# Reshaping a minibinder against bacterial glutaredoxin

The binder covers one face of a helix, and the loop leading into it, on a bacterial glutaredoxin. This surface offers a hydrophobic patch of phenylalanine and isoleucine, bordered by arginine, lysine and histidine side chains. The 66-residue minibinder meets it mainly through its third and fourth helices.

Target sequence: MRQAEVVVYLSRSCFYCIRAKHLLHNKGVSYASIIVDSDPALWDEMEARSGRSTVPQIFIDKHPIGGFSDMAELDRQGLLNPLLFPTTD

Starting binder sequence: GKLTLKELREAREKYRGNPREFIYYMASKGFEPYREAAAMLDEGEEDFAEFFIDEMFEELEEELAQ

Computed backbone of the complex, before any changes:
């Protein structure tokens, strides 16, 4: 197994952004943070990739997962771990 | 919300070991993410409460130090 590439678009002072970070922290995964505060280009990038204009937005191996509630739902279904730790073969 | 950096640090030490009390204190001072935490934390979410405090405290401390 390997760890997938995880990227999170987020902003400061964002409760659900911290919820997303907490969930990923508890999975023991590394992730990159793209802080969109005061950067219209990063907001546009997030919106183009996700189809959404809110933070957080989570990408796993470049696939948009959605926001915190979407990721939490995948976790409740037992579907998040296979996405975070895919088999190499 | 408004606090001086000194007041923030004193409050953090005062409520160390009592994460929900710190969250309620900060919410009472008008800090919106803490109001959300205070309104949404269920019993038994102490691990998240500590994580939330650590993340938000660093952000606010940096902001006030400028």

All structures and binding effects described here are computed, and none is measured. Every change is made in the binder, and each round builds on, and is compared with, the best design so far.

## Round 1: G to N at position 17

Problem: What happens when a loop glycine away from the interface becomes asparagine?

Solution: Predicted affinity increases, and N17 is carried forward. Neither residue makes lasting contact with the target, though binder M40 shifts from target Y16 to R19. Asparagine may restrain a flexible loop, but the contacts do not settle the cause.

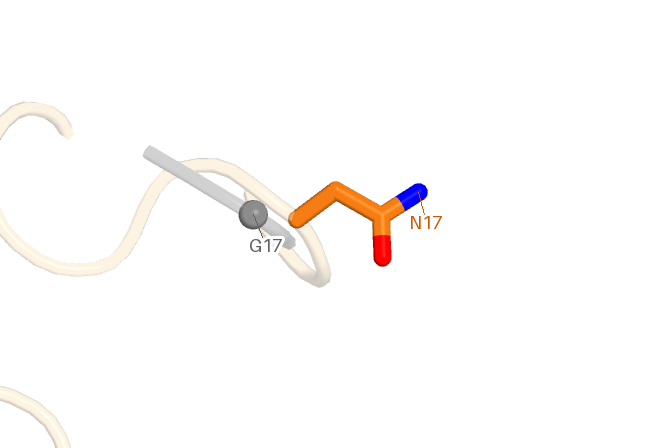
G to N at position 17, with the old side chain gray and the new one orange; target residues, otherwise blue, are too distant to appear. The close-ups each come from a single predicted structure, whose polar contacts are dashed; the discussion ignores those that don't recur across predictions.

## Round 2: P to V at position 33, E to Q at 36, F to L at 52

Problem: How do valine and glutamine on helix 3 fare together with leucine on helix 4?

Solution: The variant is a poorer predicted binder and is set aside. V33 keeps proline's contact with target S13 and adds target F15, while Q36 and L52 keep their predecessors' partners. However, binder A37 loses target F15, and binder M40 loses target R19. The smaller leucine may loosen the packing, although this round cannot separate the changes.

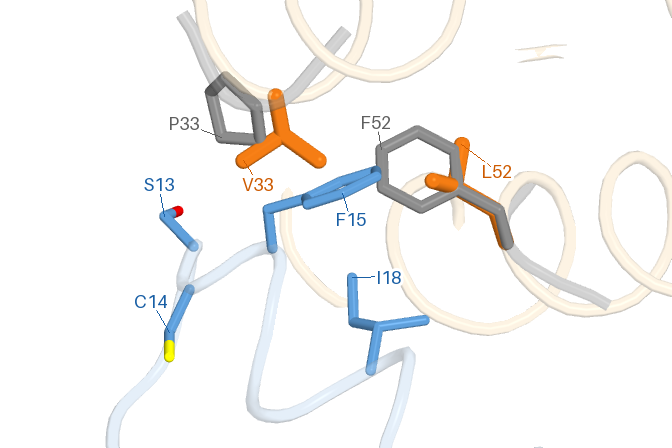
P to V at position 33 and F to L at 52, beside target S13, C14, F15 and I18.

## Round 3: E to Q at position 36

Problem: What does removing this negative charge from helix 3 do by itself?

Solution: Predicted affinity is essentially unchanged, so E36 stays. Both side chains rest against target F15. They are similar in size, which suggests that this contact depends little on charge.

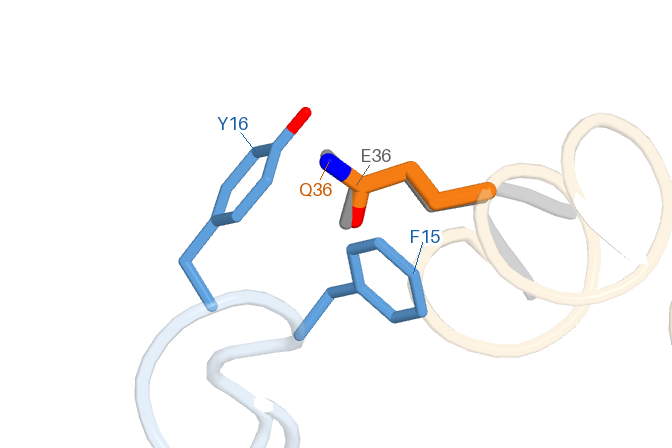
E to Q at position 36, beside target F15 and Y16.

## Round 4: A to L at position 11, A to L at 37, E to L at 63

Problem: How does the complex respond to new leucines on helices 1, 3 and 4?

Solution: The combination is predicted to destabilize the complex severely and is dropped. Beforehand, binder A11 lies off the interface, A37 touches target F15, and E63 touches target R12. The variant cannot be placed reliably, so its contacts are unknown. Leucine may crowd target F15 where alanine fits, but the other changes could also contribute.

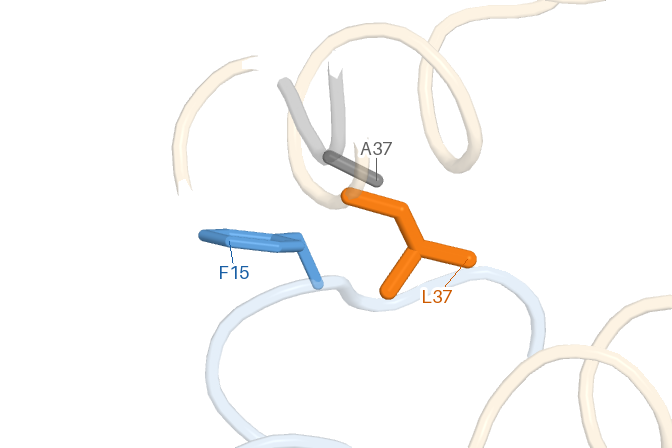
A to L at position 37 near target F15, with the variant overlaid on the earlier design's pose.

## Round 5: M to L at position 26, A to F at 37, D to S at 47

Problem: What follows from leucine on helix 2, an aromatic ring on helix 3 and serine on helix 4?

Solution: Predicted affinity decreases sharply, and none of the changes is kept. Binder M26 has no regular target partner, whereas A37 meets target F15 and D47 hydrogen-bonds to target H22. No dependable binding arrangement emerges afterward. The ring may be too bulky beside target F15, and serine may be too short to keep the hydrogen bond.

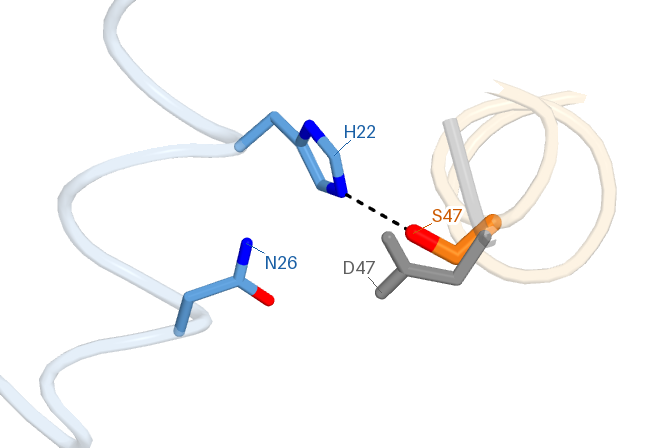
D to S at position 47, with target H22 and N26.

## Round 6: I to V at position 53

Problem: Does trimming one carbon from this helix 4 side chain matter?

Solution: The variant scores far below the best design so far, and I53 stays. Neither residue steadily touches the target, so the contacts offer no explanation. Isoleucine may support the binder's own core, holding helix 4 in place.

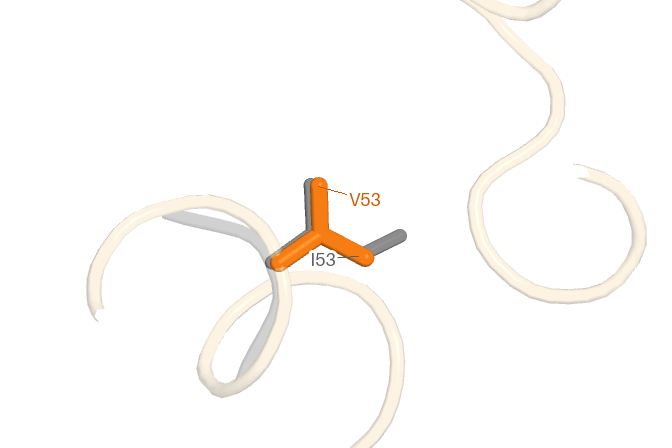
I to V at position 53, with no target residue near enough to show.

## Round 7: E to R at position 45, F to T at 48, E to S at 59

Problem: What comes of reversing a loop charge while shrinking two side chains on helix 4?

Solution: This set is predicted to diminish binding greatly and is discarded. Originally, E45 forms a salt bridge with target R19, and F48 nestles among target F15, I18, R19 and H22. E59 lies against target R12 and hydrogen-bonds to the backbone of target S13. The variant's placement is uncertain, but charge repulsion, lost aromatic packing and serine's shorter reach are all plausible causes.

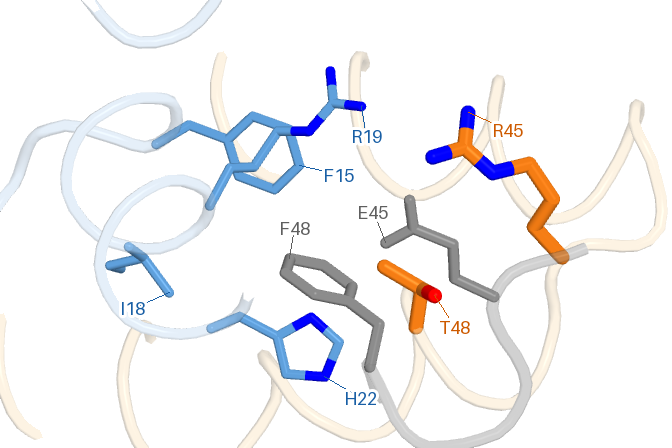
F to T at position 48 and E to R at 45, with target F15, I18, R19 and H22.

## Round 8: E to D at position 59

Problem: What if this helix 4 residue keeps its charge on a shorter side chain?

Solution: The result is a much poorer predicted binder, so E59 remains. Like glutamate, D59 touches target R12 and bonds to the backbone of target S13. Binder E63 gains a hydrogen bond to that serine, but binder P33, A37 and E62 lose their contacts with target S13, F15 and R12, respectively. Keeping the backbone bond with a shorter arm may pull the surrounding interface out of alignment.

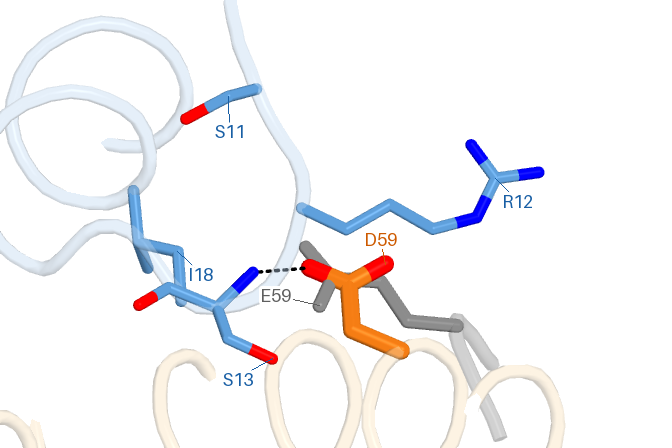
E to D at position 59, with target S11, R12, S13 and I18.

## Round 9: E to A at position 10, P to V at 33, E to Q at 36

Problem: How do valine and glutamine on helix 3 fare alongside alanine on helix 1?

Solution: The variant is a better predicted binder, and all three changes are carried forward. V33 reaches target F15 as well as proline's partner, target S13. Q36 stays on target F15, binder M40 returns from target R19 to Y16, and position 10 remains off the interface.

Valine's added hydrophobic contact is a plausible cause, since Q36 alone makes little difference, but A10 could also contribute. The contrast with round 2 suggests a cost from L52, a benefit from A10, or both.

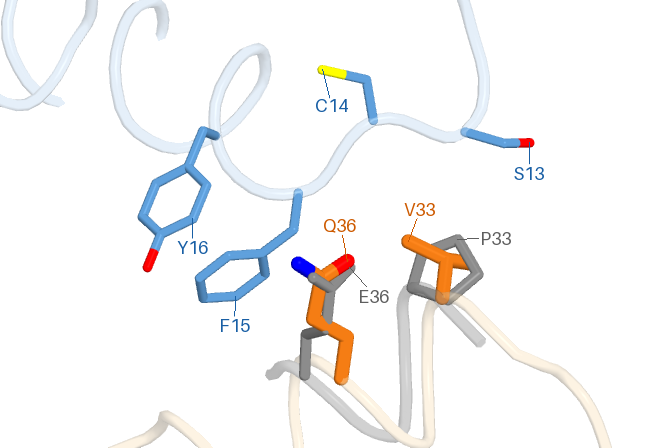
P to V at position 33 and E to Q at 36, beside target S13, C14, F15 and Y16.

## Round 10: F to N at position 51

Problem: What is the effect of exchanging this helix 4 ring for a small amide?

Solution: Predicted affinity decreases steeply, and F51 is retained. Its ring spans target I18, K21, H22 and H25, whereas the N51 variant finds no convincing position on the target. Asparagine probably lacks the broad nonpolar surface needed to cover this stretch of helix.

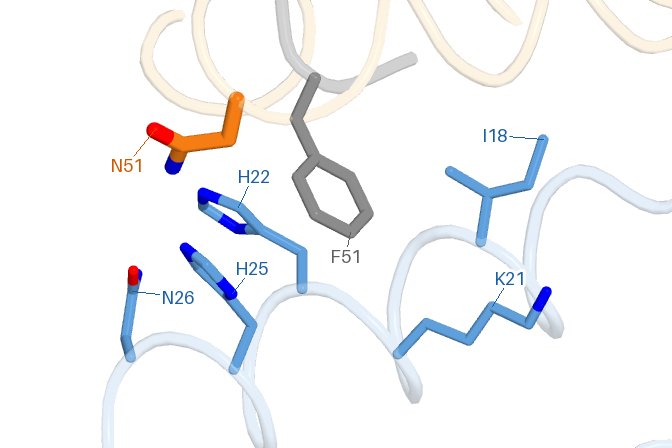
F to N at position 51, superimposed on the earlier design's pose, with target I18, K21, H22, H25 and N26.

## Round 11: G to P at position 1, A to E at 39, F to L at 52

Problem: How does leucine on helix 4 combine with a terminal proline and an acid on helix 3?

Solution: The variant scores below the best design so far and is not adopted. Positions 1 and 39 have no lasting target contact before or after. L52 touches target F15 and I18 as phenylalanine does, but binder A37 loses target F15, and binder E55 loses target I18. The resemblance to round 2 points toward leucine without isolating it.

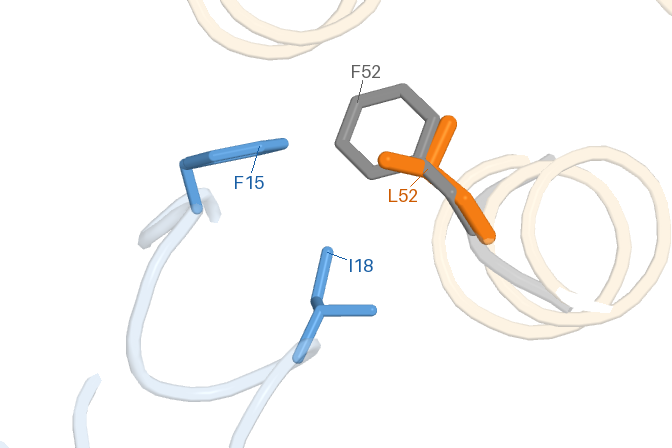
F to L at position 52, beside target F15 and I18.

## Round 12: F to Y at position 57

Problem: What does adding a hydroxyl group to this helix 4 ring do?

Solution: It is predicted to destabilize the complex strongly, so F57 stays. Neither ring has a steady target partner. Even so, binder A37 loses target F15, binder M40 moves from target Y16 to R19, and binder E45 loses its salt bridge to that arginine. The hydroxyl may disturb packing inside the binder and thereby shift its binding face.

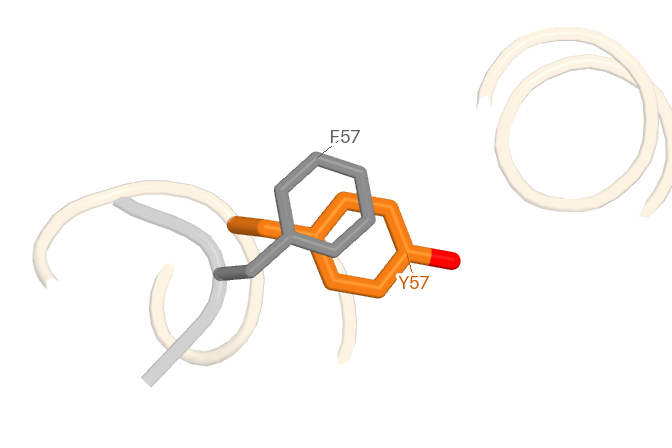
F to Y at position 57, with no target residue close enough to draw.

## Round 13: R to E at position 20

Problem: How does switching a helix 2 charge from positive to negative affect the design?

Solution: The change is predicted to diminish binding and is left out. Position 20 stays off the interface. Binder E45 trades its salt bridge with target R19 for a hydrogen bond to target N26, and D47 gains packing against target H22. Meanwhile, binder M40 and F48 lose target Y16 and I18, respectively. The effect appears indirect, perhaps arising from altered charge interactions within the binder.

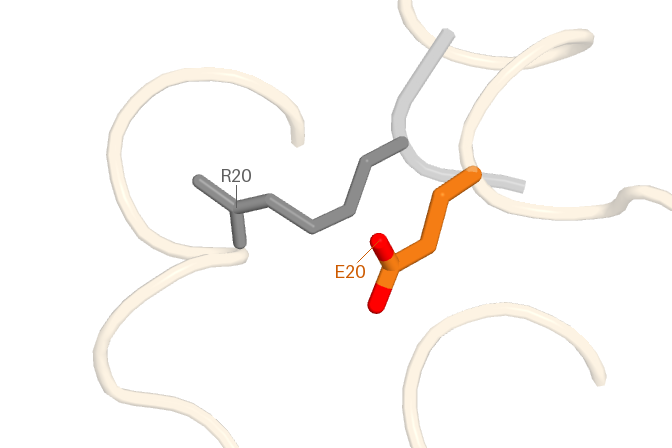
R to E at position 20, too far from the target for any of its residues to appear.

## Round 14: F to L at position 52

Problem: What does this helix 4 leucine do without accompanying changes?

Solution: Predicted affinity decreases, and F52 is kept. Leucine still meets target F15 and I18, but binder A37 and M40 lose target F15 and Y16, respectively. The A37 contact disappears in all three L52 variants, suggesting that the larger, flat ring helps seat target F15 against helix 3.

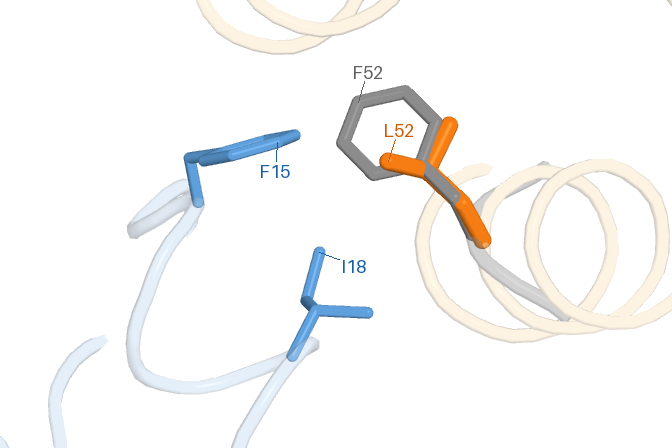
F to L at position 52, with target F15 and I18.

## Round 15: A to S at position 37, L to R at 41, F to D at 52

Problem: What happens when helix 3, the following loop and helix 4 each gain a polar or charged residue?

Solution: The variant is a far poorer predicted binder and is rejected. Before the changes, A37 and F52 both meet target F15, F52 also covers target I18, and L41 only grazes target R19. The new contacts cannot be assigned with confidence. Burying aspartate against a hydrophobic patch is probably costly, though its share of the loss is unknown.

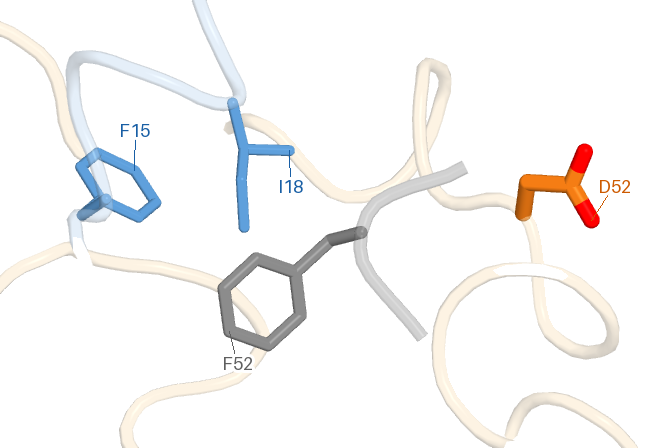
F to D at position 52, overlaid on the earlier design's pose beside target F15 and I18.

## Round 16: Q to L at position 36, M to W at 40, F to N at 48

Problem: What results from leucine and tryptophan on helix 3, paired with an amide on helix 4?

Solution: The combination scores far below the best design so far and is dropped. Q36, M40 and F48 all touch target F15 beforehand, with M40 also reaching target Y16 and F48 reaching target I18, R19 and H22. No trustworthy model of the new complex emerges. Asparagine may leave a gap and tryptophan may crowd its neighbors, but neither effect is isolated.

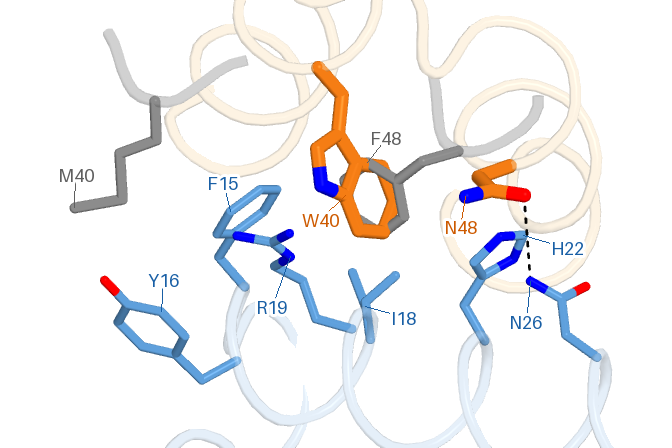
F to N at position 48 and M to W at 40, with target F15, Y16, I18, R19 and H22.

## Round 17: F to L at position 48, F to T at 51, F to H at 52

Problem: How do leucine, threonine and histidine perform in place of the clustered phenylalanines of helix 4?

Solution: Together they are predicted to diminish binding drastically, and the phenylalanines stay. The original rings all meet target I18 and between them extend from target F15 to H25. Where the variant would sit is unclear. Smaller or more polar side chains probably break up this continuous surface, in line with the single changes at positions 51 and 52.

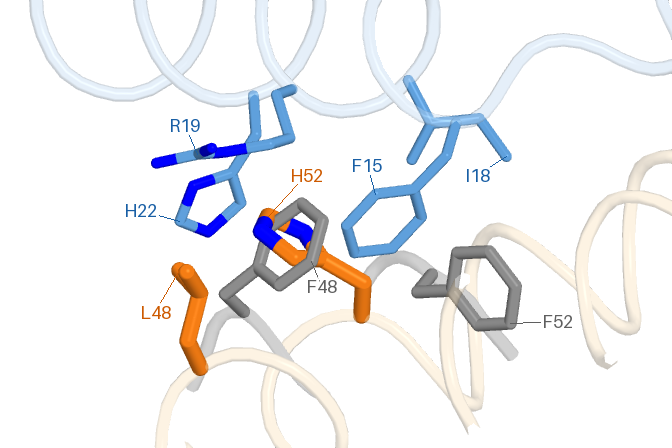
F to H at position 52 and F to L at 48, with target F15, I18, R19 and H22.

## The resulting design

The best design overall comes from round 9. It carries E to A at position 10, G to N at 17, P to V at 33 and E to Q at 36. It is a far better predicted binder than the starting design, and its interface is modelled with confidence.

Final binder sequence: GKLTLKELRAAREKYRNNPREFIYYMASKGFEVYRQAAAMLDEGEEDFAEFFIDEMFEELEEELAQ

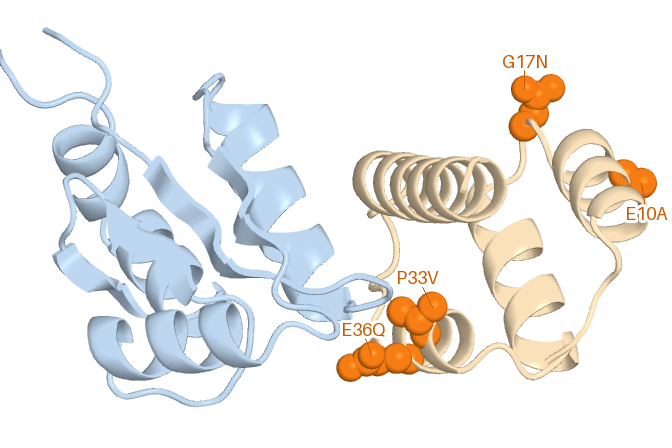
The whole final complex, with the target pale blue, the binder pale orange and side chains that differ from the start as orange spheres.

## What this target wants from a binder

The predictions favor an aromatic center of binder F48, F51 and F52, covering target F15, I18 and the adjoining helix. Single changes support phenylalanine at 51 and 52, while the case for 48 rests on its contacts and on combined changes. On helix 3, the favored design surrounds target F15 with valine at 33, a small alanine at 37 and a flexible methionine at 40. Position 36 accepts glutamate or glutamine.

Around this center, the modelled interface uses acidic side chains. Binder E45, E55 and E62 pair with target R19, K21 and R12, respectively, and D47 hydrogen-bonds to target H22. At position 59, which bonds to the backbone of target S13, glutamate is strongly favored over the shorter aspartate.

The predictions argue against shrinking the central rings or making them polar and, less certainly, against bulk at position 37. Away from the interface, they favor binder N17, R20, I53 and F57, and even conservative changes at the last two carry a large predicted cost.